# A nanobody against an Ahc2-like protein from Kazachstania

We start with a 119-residue nanobody set against a largely helical surface. Its target is a Kazachstania protein similar to yeast Ahc2, a component of the ADA histone acetyltransferase complex.

Target sequence: MSKEHDYVQEFQGKDLEENEDLRALLQQKKYLERKLVEKQEFETKLQQLYDQIDRTKNYQELVDGLTNCRALLSEIFTREGQAKRNPLQAGQIELDWSKYGLDLAAYVAEHEQLLKSYEQGMLD

Starting nanobody: QVQLVESGGGLVQAGGSLRLSCAASGSISNVRLMGWYRQAPGKQRELVATITIGGITAYADSVKGRFTISRDNAKNTVYLQMNSLKPEDTAVYYCRHLVRRGPSLEYYWGQGTQVTVSS

The predicted pose of the binder on its target:
């Protein structure tokens, strides 16, 4: 009885090790799938903002679009800061946030030159 | 792989005209913003003119009324018609395309074309 009980626990211990490896792989898969969804949702938001700017036909629409871009920049900066304070959650998110921030900031700066020209064009 | 090639620069007398063009030398798509910049000796590169895909334009104060930007979306080509040229317009002129690749942005610059306006 004692040896058979030990054998069953040892065998379940080996099965548990295999199950723990499988469990770790499944958890990693779920984590990666969740991060992919988060990335896709945020990238869709970025593309919608770029589409909004691309569709503008007047300077008020451009102002509205850039206001939305500045709000998203503020969110990116906040998310980047949170990722730095919690590195276990920051890995892939931190890399993506930095790239999004650089691209969006450059885009905003470029389009701000259009707004300056609009202000001058009102004198024409 | 993609290169922007400016053409139409050269030497011109004050009061004259030049037409710059800039075409892509490879396959390029989703060009959203096209523009012309210039850099005079000893100065920083400055915006001359820019145009959105929706047709919104902007010009530097120093060129308003004299320069006209236009684009051909089918050819991914941008033009700068430069009239009433002045010696202070002397610079290397660069074209720039802003390209979207999904959520990412890429900037493409030409190598520049010299414009010299003699008094």
């Amino acid at each position: 009885m004692s040896k058979e009980h030990d054998y069953v626990q040892e065998f379940q211990g080996k099965d548990l090790e295999e199950n723990e490896d499988l469990r770790a792989l499944l958890q990693q898969k779920k984590y990666l799938e969740r991060k992919l969804v988060e990335k896709q949702e945020f990238e869709t938001k970025l593309q919608q903002l770029y589409d909004q700017i691309d569709r503008t036909k007047n300077y008020q629409e451009l102002v509205d679009g850039l206001t939305n871009c500045r709000a998203l920049l503020s969110e990116i900066f906040t998310r980047e800061g949170q990722a730095k304070r919690n590195p276990l959650q920051a890995g892939q998110i931190e890399l993506d946030w930095s790239k999004y921030g650089l691209d969006l900031a450059a885009y905003v700066a470029e389009h701000e030159q259009l707004l300056k020209s609009y202000e001058q064009g009102m004198l024409d | 792989q993609v290169q922007l090639v400016e053409s139409g620069g050269g030497l011109v007398q004050a009061g004259g005209s030049l037409r710059l063009s800039c075409a892509a030398s490879g396959s390029i798509s989703n060009v959203r913003l096209m523009g012309w910049y210039r850099q005079a000796p000893g100065k920083q590169r400055e915006l001359v003119a820019t145009i959105t895909i929706g047709g919104i334009t902007a010009y530097a104060d120093s060129v308003k009324g004299r320069f006209t930007i236009s684009r051909d979306n089918a050819k991914n080509t941008v033009y700068l018609q430069m009239n009433s040229l002045k010696p202070e317009d002397t610079a290397v002129y660069y074209c720039r395309h802003l390209v979207r690749r999904g959520p990412s942005l890429e900037y493409y610059w030409g190598q520049g074309t010299q414009v010299t306006v003699s008094s």

Nothing here is measured; every structure and every outcome is a prediction. Numbering runs sequentially along each chain, with no antibody scheme.

The binder meets the target's acids with arginines: R32 pairs with D54, R100 with D51 and D54, and R96 with E110. In CDR3, L105 lies against target Y50, D103 and Y107, while in CDR2, I56 follows the target from T56 to Y59. Each variant is built on the best design so far, our baseline.

1. Should the binder carry R96S and Y107H, both in CDR3, its predicted affinity falls. No reliable pose emerges. Serine cannot keep R96's salt bridge to target E110, a plausible cost, though binder Y107, which grazes the same helix, changes too.

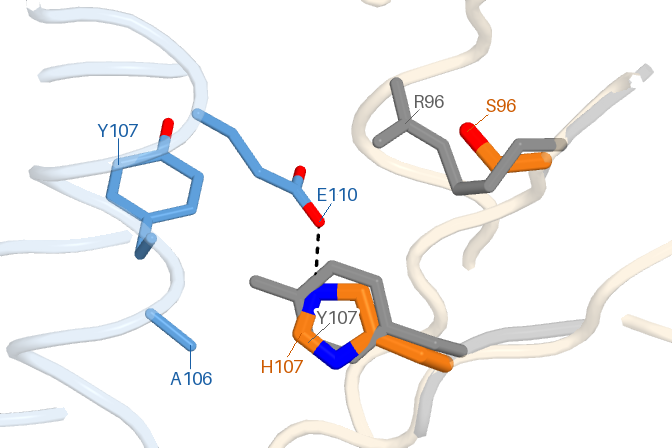
R96S and Y107H beside target A106, Y107 and E110, with old side chains gray, new ones orange and target residues blue. Here and below, any dashes link polar atoms that lie close in one sampled model; the text follows the consensus of the predictions, so the two can differ.

2. If G102N and Y107V are introduced into CDR3, binding is expected to weaken. Both original residues only brush the target, and the new pose is uncertain, so contacts offer little explanation. Perhaps the loop needs glycine's flexibility.

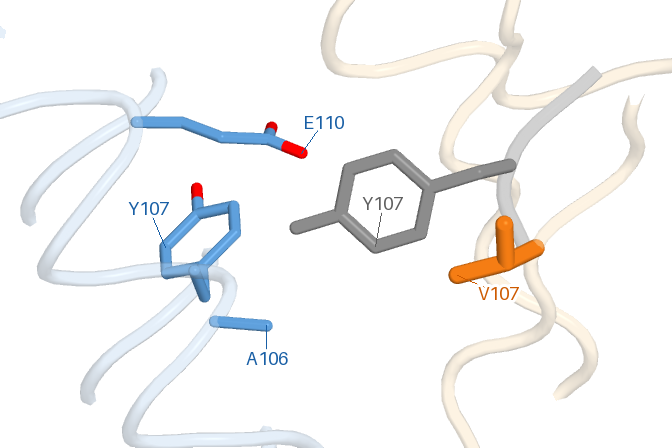
Y107V beside target A106, Y107 and E110.

3. For modelled binding, G54R with I56L in CDR2 is beneficial, and both enter the baseline. The arginine reaches target R55, despite the like charge of K57 nearby. Leucine touches the target loop more lightly than isoleucine does, and binder T52 gains contact with target L114. This variant cannot separate the two mutations.

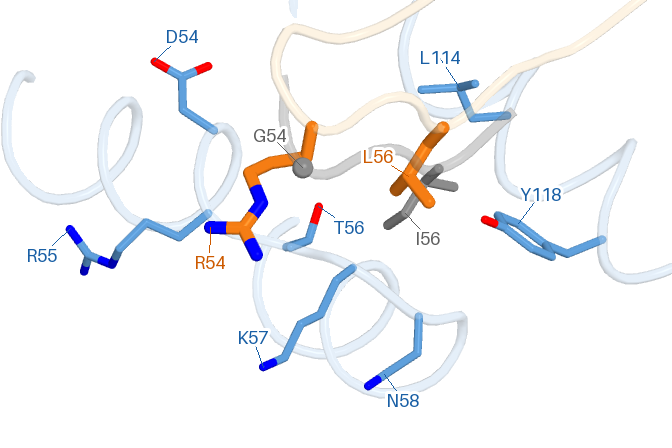
G54R and I56L with target D54 through N58, L114 and Y118.

4. When R100Q is introduced into the baseline's CDR3, predicted binding declines sharply, with no dependable pose. Arginine rests on target Y50 and bridges to D51 and D54. Neutral glutamine cannot form those salt bridges, which probably explains the loss.

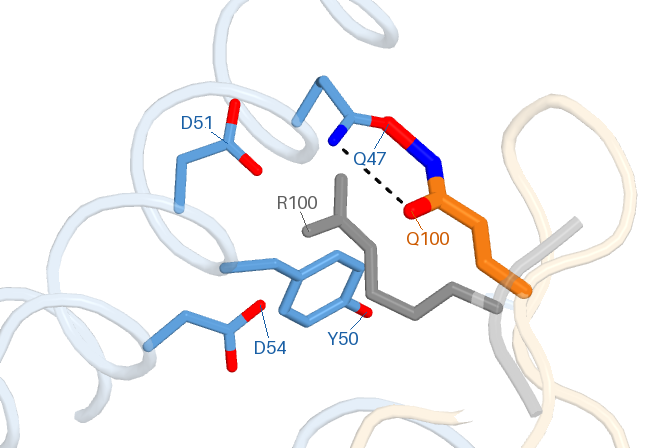
R100Q with target Q47, Y50, D51 and D54.

5. With L98N in CDR3, the binder is computed to be comparable to the baseline, and we keep leucine. Packing on target Y107 gives way to glancing contact with Y107 and E110, so that packing seems dispensable here.

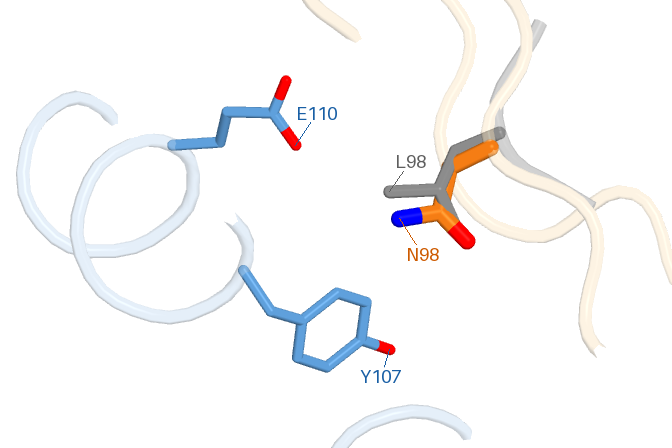
L98N beside target Y107 and E110.

6. Should the binder carry L105I in CDR3, its predicted affinity rises, and we carry it forward. Isoleucine keeps the packing on target Y50, D103 and Y107 and the backbone hydrogen bond to D103, while binder L98 gains contact with target E110. Branching nearer the backbone may seat the loop better.

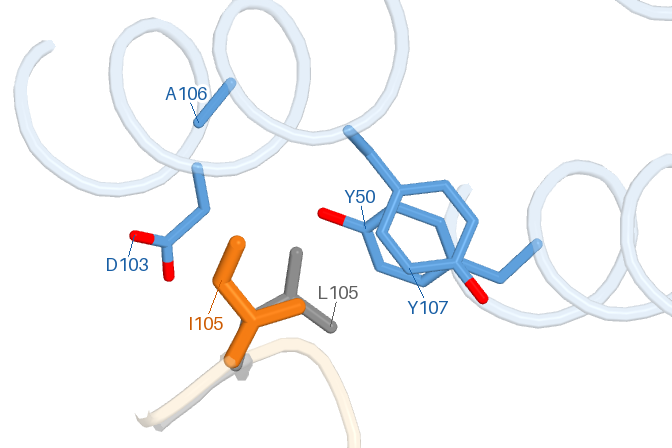
L105I among target Y50, D103, A106 and Y107.

7. If L33F is introduced into CDR1, modelled binding weakens. Both side chains lie against target E110 and H111, so the contacts don't tell us why. The ring may simply be too bulky.

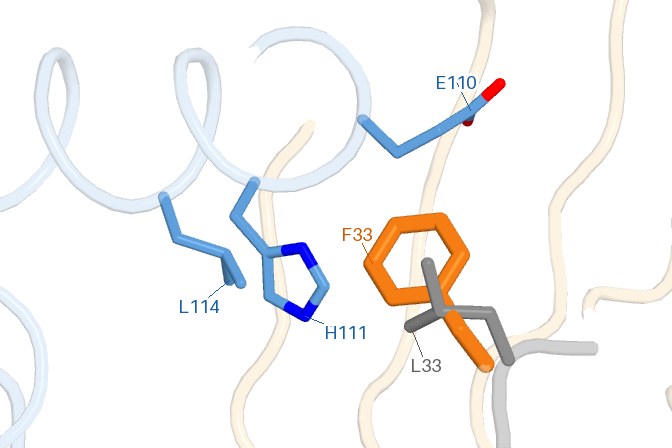
L33F with target E110, H111 and L114.

8. For predicted binding, L56V in CDR2 is very harmful. In this baseline, leucine sits against target T56 and K57; valine meets Y118 instead. Binder I53 and R54 also lose their packing on target D54 and R55, suggesting that the shorter side chain shifts CDR2.

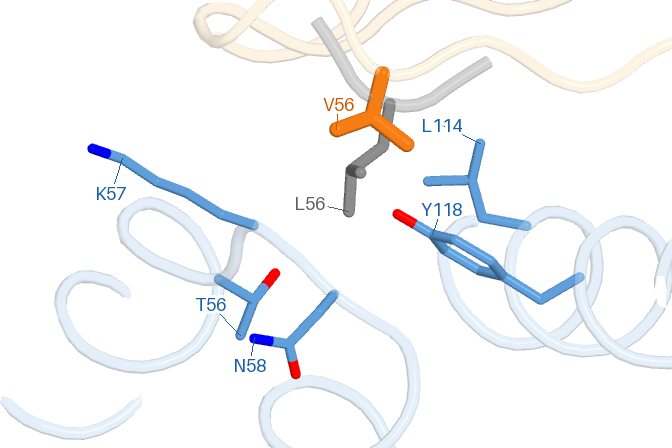
L56V with target T56, K57, N58, L114 and Y118.

9. When G102L and I105R are introduced into CDR3, computed binding declines steeply, and the binder cannot be placed reliably. Arginine puts a charge where isoleucine fits against two target tyrosines, and leucine replaces a flexible glycine near target Q47. Either could be responsible.

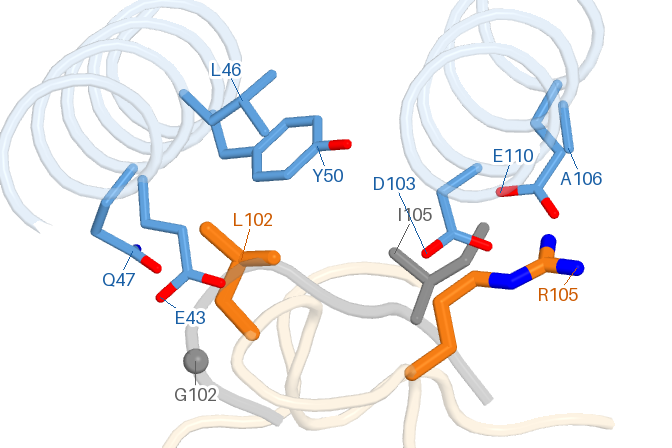
G102L and I105R with target residues including Q47, Y50 and D103.

10. With L56I, the binder is predicted to be far weaker than the baseline. Restoring isoleucine keeps target K57 but trades T56 for Y118, and binder I53 again loses target D54. Valine and isoleucine both branch at the beta carbon, a shape this CDR2 position appears to disfavor.

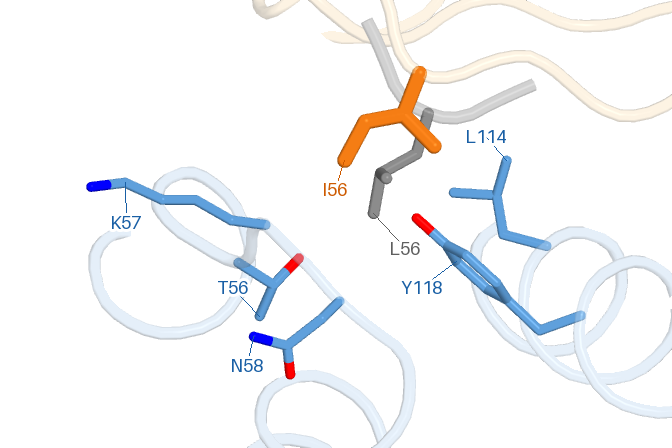
L56I with target T56, K57, N58, L114 and Y118.

11. Should the binder carry R54L and A58I in CDR2, its expected affinity falls. Leucine keeps target R55 but loses K57, while isoleucine, like alanine, meets Q113 and L114. Binder T52, I53 and L56 all lose packing, so either mutation may be displacing the loop.

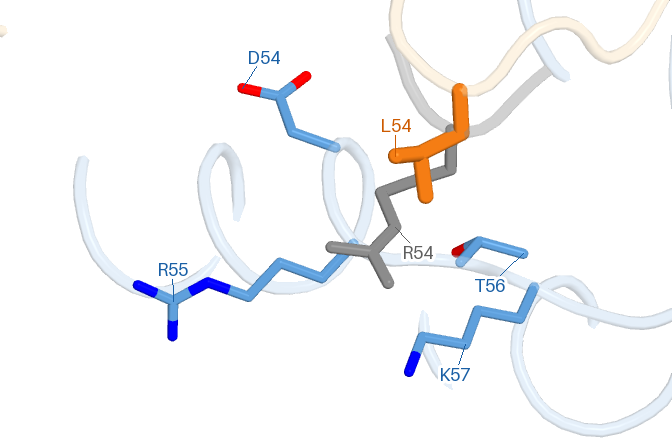
R54L beside target D54, R55, T56 and K57.

12. If R54K and T57Y are introduced into CDR2, predicted binding improves, and both join the baseline. Lysine lies on target R55 and T56, without arginine's close approach to K57, which may ease repulsion. Tyrosine, like threonine, only grazes target L114, and binder I53 loses its contact with target D54. Neither mutation can take sole credit.

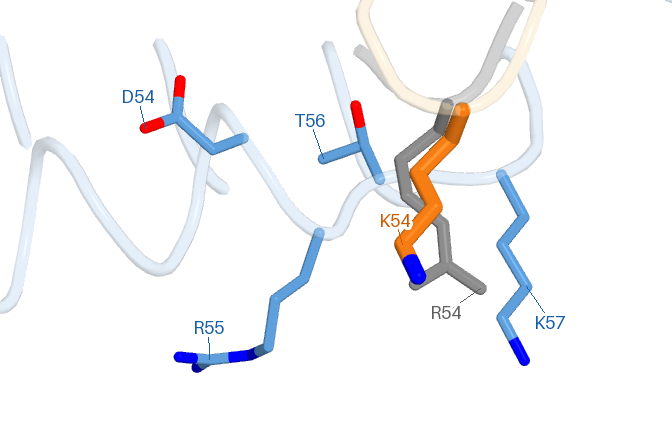
R54K beside target D54, R55, T56 and K57.

13. For computed binding, R32S in CDR1 is beneficial, and we keep it. A salt bridge to target D54 becomes a hydrogen bond. Meanwhile binder I53 regains D54, and binder P103 gains a backbone hydrogen bond to target Y50. The smaller residue may let neighboring loops settle closer.

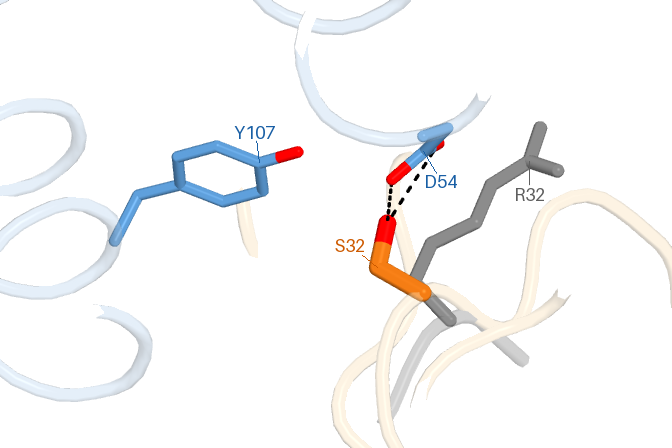
R32S with target D54 and Y107.

14. When Y57T in CDR2 and I105V in CDR3 are introduced, modelled binding declines. Position 57 has a backbone hydrogen bond to target Y59 both before and after, and valine keeps isoleucine's partners. The contacts leave this unexplained, though smaller side chains may fill the space less well.

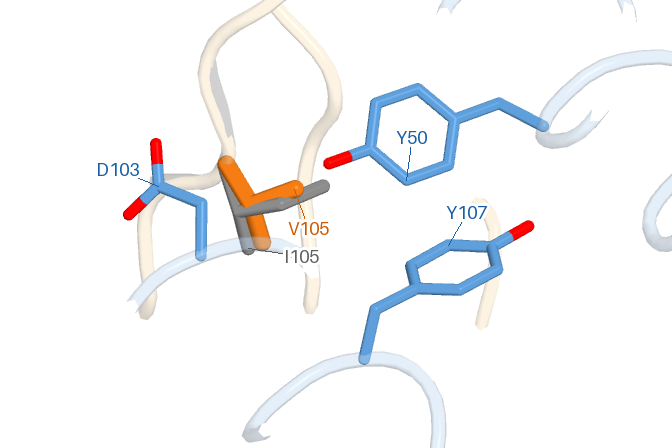
I105V among target Y50, D103 and Y107.

15. With P103R in CDR3, the binder is predicted to be weaker than the baseline. Arginine keeps target E43 and reaches L46 and Y100, but the backbone hydrogen bond to Y50 disappears. Proline's rigidity may be worth more than the extra reach.

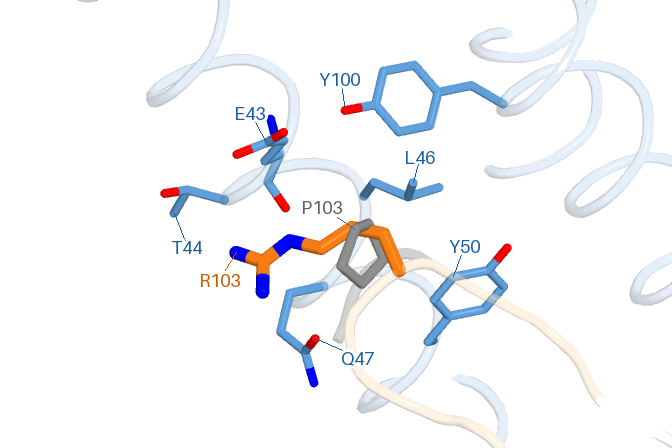
P103R with target residues including E43, L46, Y50 and Y100.

16. Should the binder carry S32N in CDR1 and Y57A in CDR2, its predicted affinity falls a long way. Asparagine still hydrogen-bonds to target D54 and adds packing there and on Y107. With alanine, the backbone bond to target Y59 goes, and binder L56 loses target Y59 and L62. A loosened CDR2 is plausible, but asparagine could contribute.

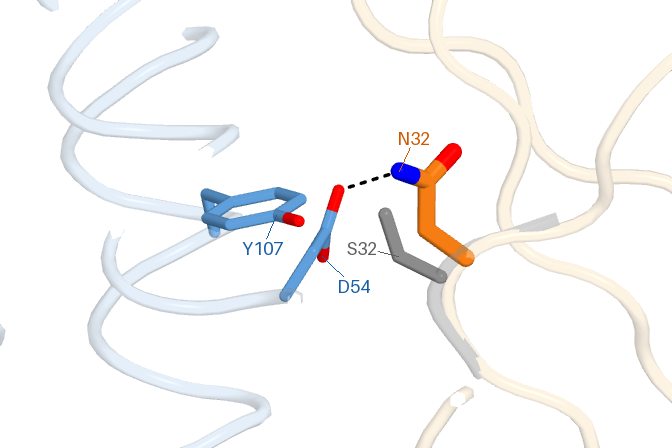
S32N with target D54 and Y107.

17. If L98K and G102T are introduced into CDR3, binding is expected to weaken greatly. Lysine gains a salt bridge to target E110 but leaves Y107, and threonine presses on target Q47, which glycine only brushes. Binder R100 loses target Y107, P103 loses its bond to target Y50, and T52 loses target L114. The new contacts seem to come at the expense of the wider fit.

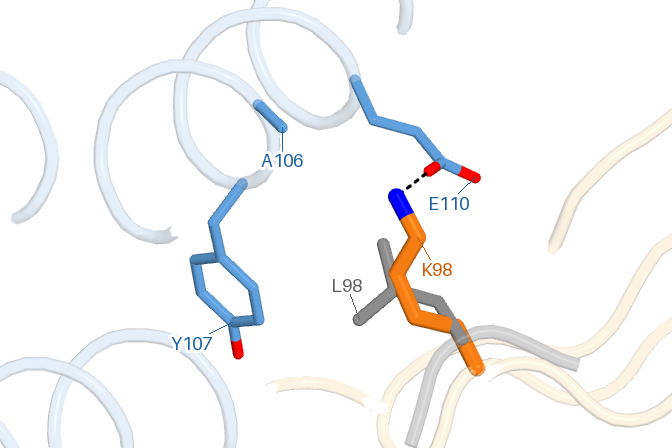
L98K beside target A106, Y107 and E110.

Our best design is therefore variant 13, carrying R32S, G54K, I56L, T57Y and L105I. It is predicted to bind far better than the start, with a confidently modelled interface.

Final nanobody: QVQLVESGGGLVQAGGSLRLSCAASGSISNVSLMGWYRQAPGKQRELVATITIKGLYAYADSVKGRFTISRDNAKNTVYLQMNSLKPEDTAVYYCRHLVRRGPSIEYYWGQGTQVTVSS

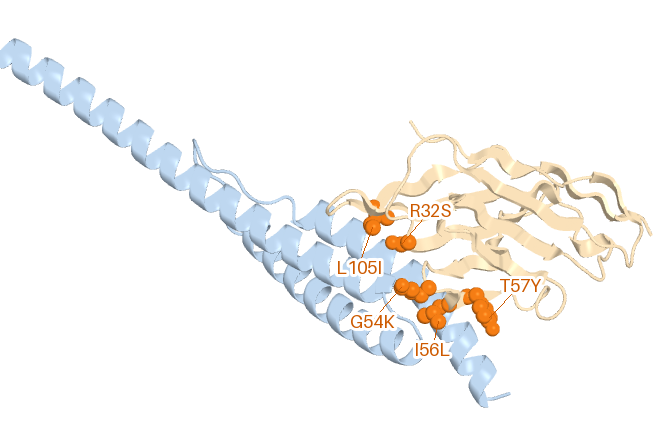
The final complex, with the target pale blue, the binder pale orange and side chains that differ from the start as orange spheres.

So what does this target want? In the binder's CDR3, the predictions favor arginine at 100 for target D51 and D54, and probably arginine at 96 for target E110. They favor hydrophobic isoleucine at 105, against target Y50 and Y107, and proline at 103. In CDR2, they strongly favor leucine at 56, along the target loop, with K54 and Y57 supported as a pair. In CDR1, they prefer a small, polar serine at 32, facing target D54, and leucine at 33.

The predictions argue against removing the charge at binder position 100, beta branching at 56, phenylalanine at 33 and arginine at 103. Binder G102 is safest left alone, although its replacements always come with another mutation. Above all, they favor keeping the loops seated together over adding a contact or salt bridge that disturbs that fit.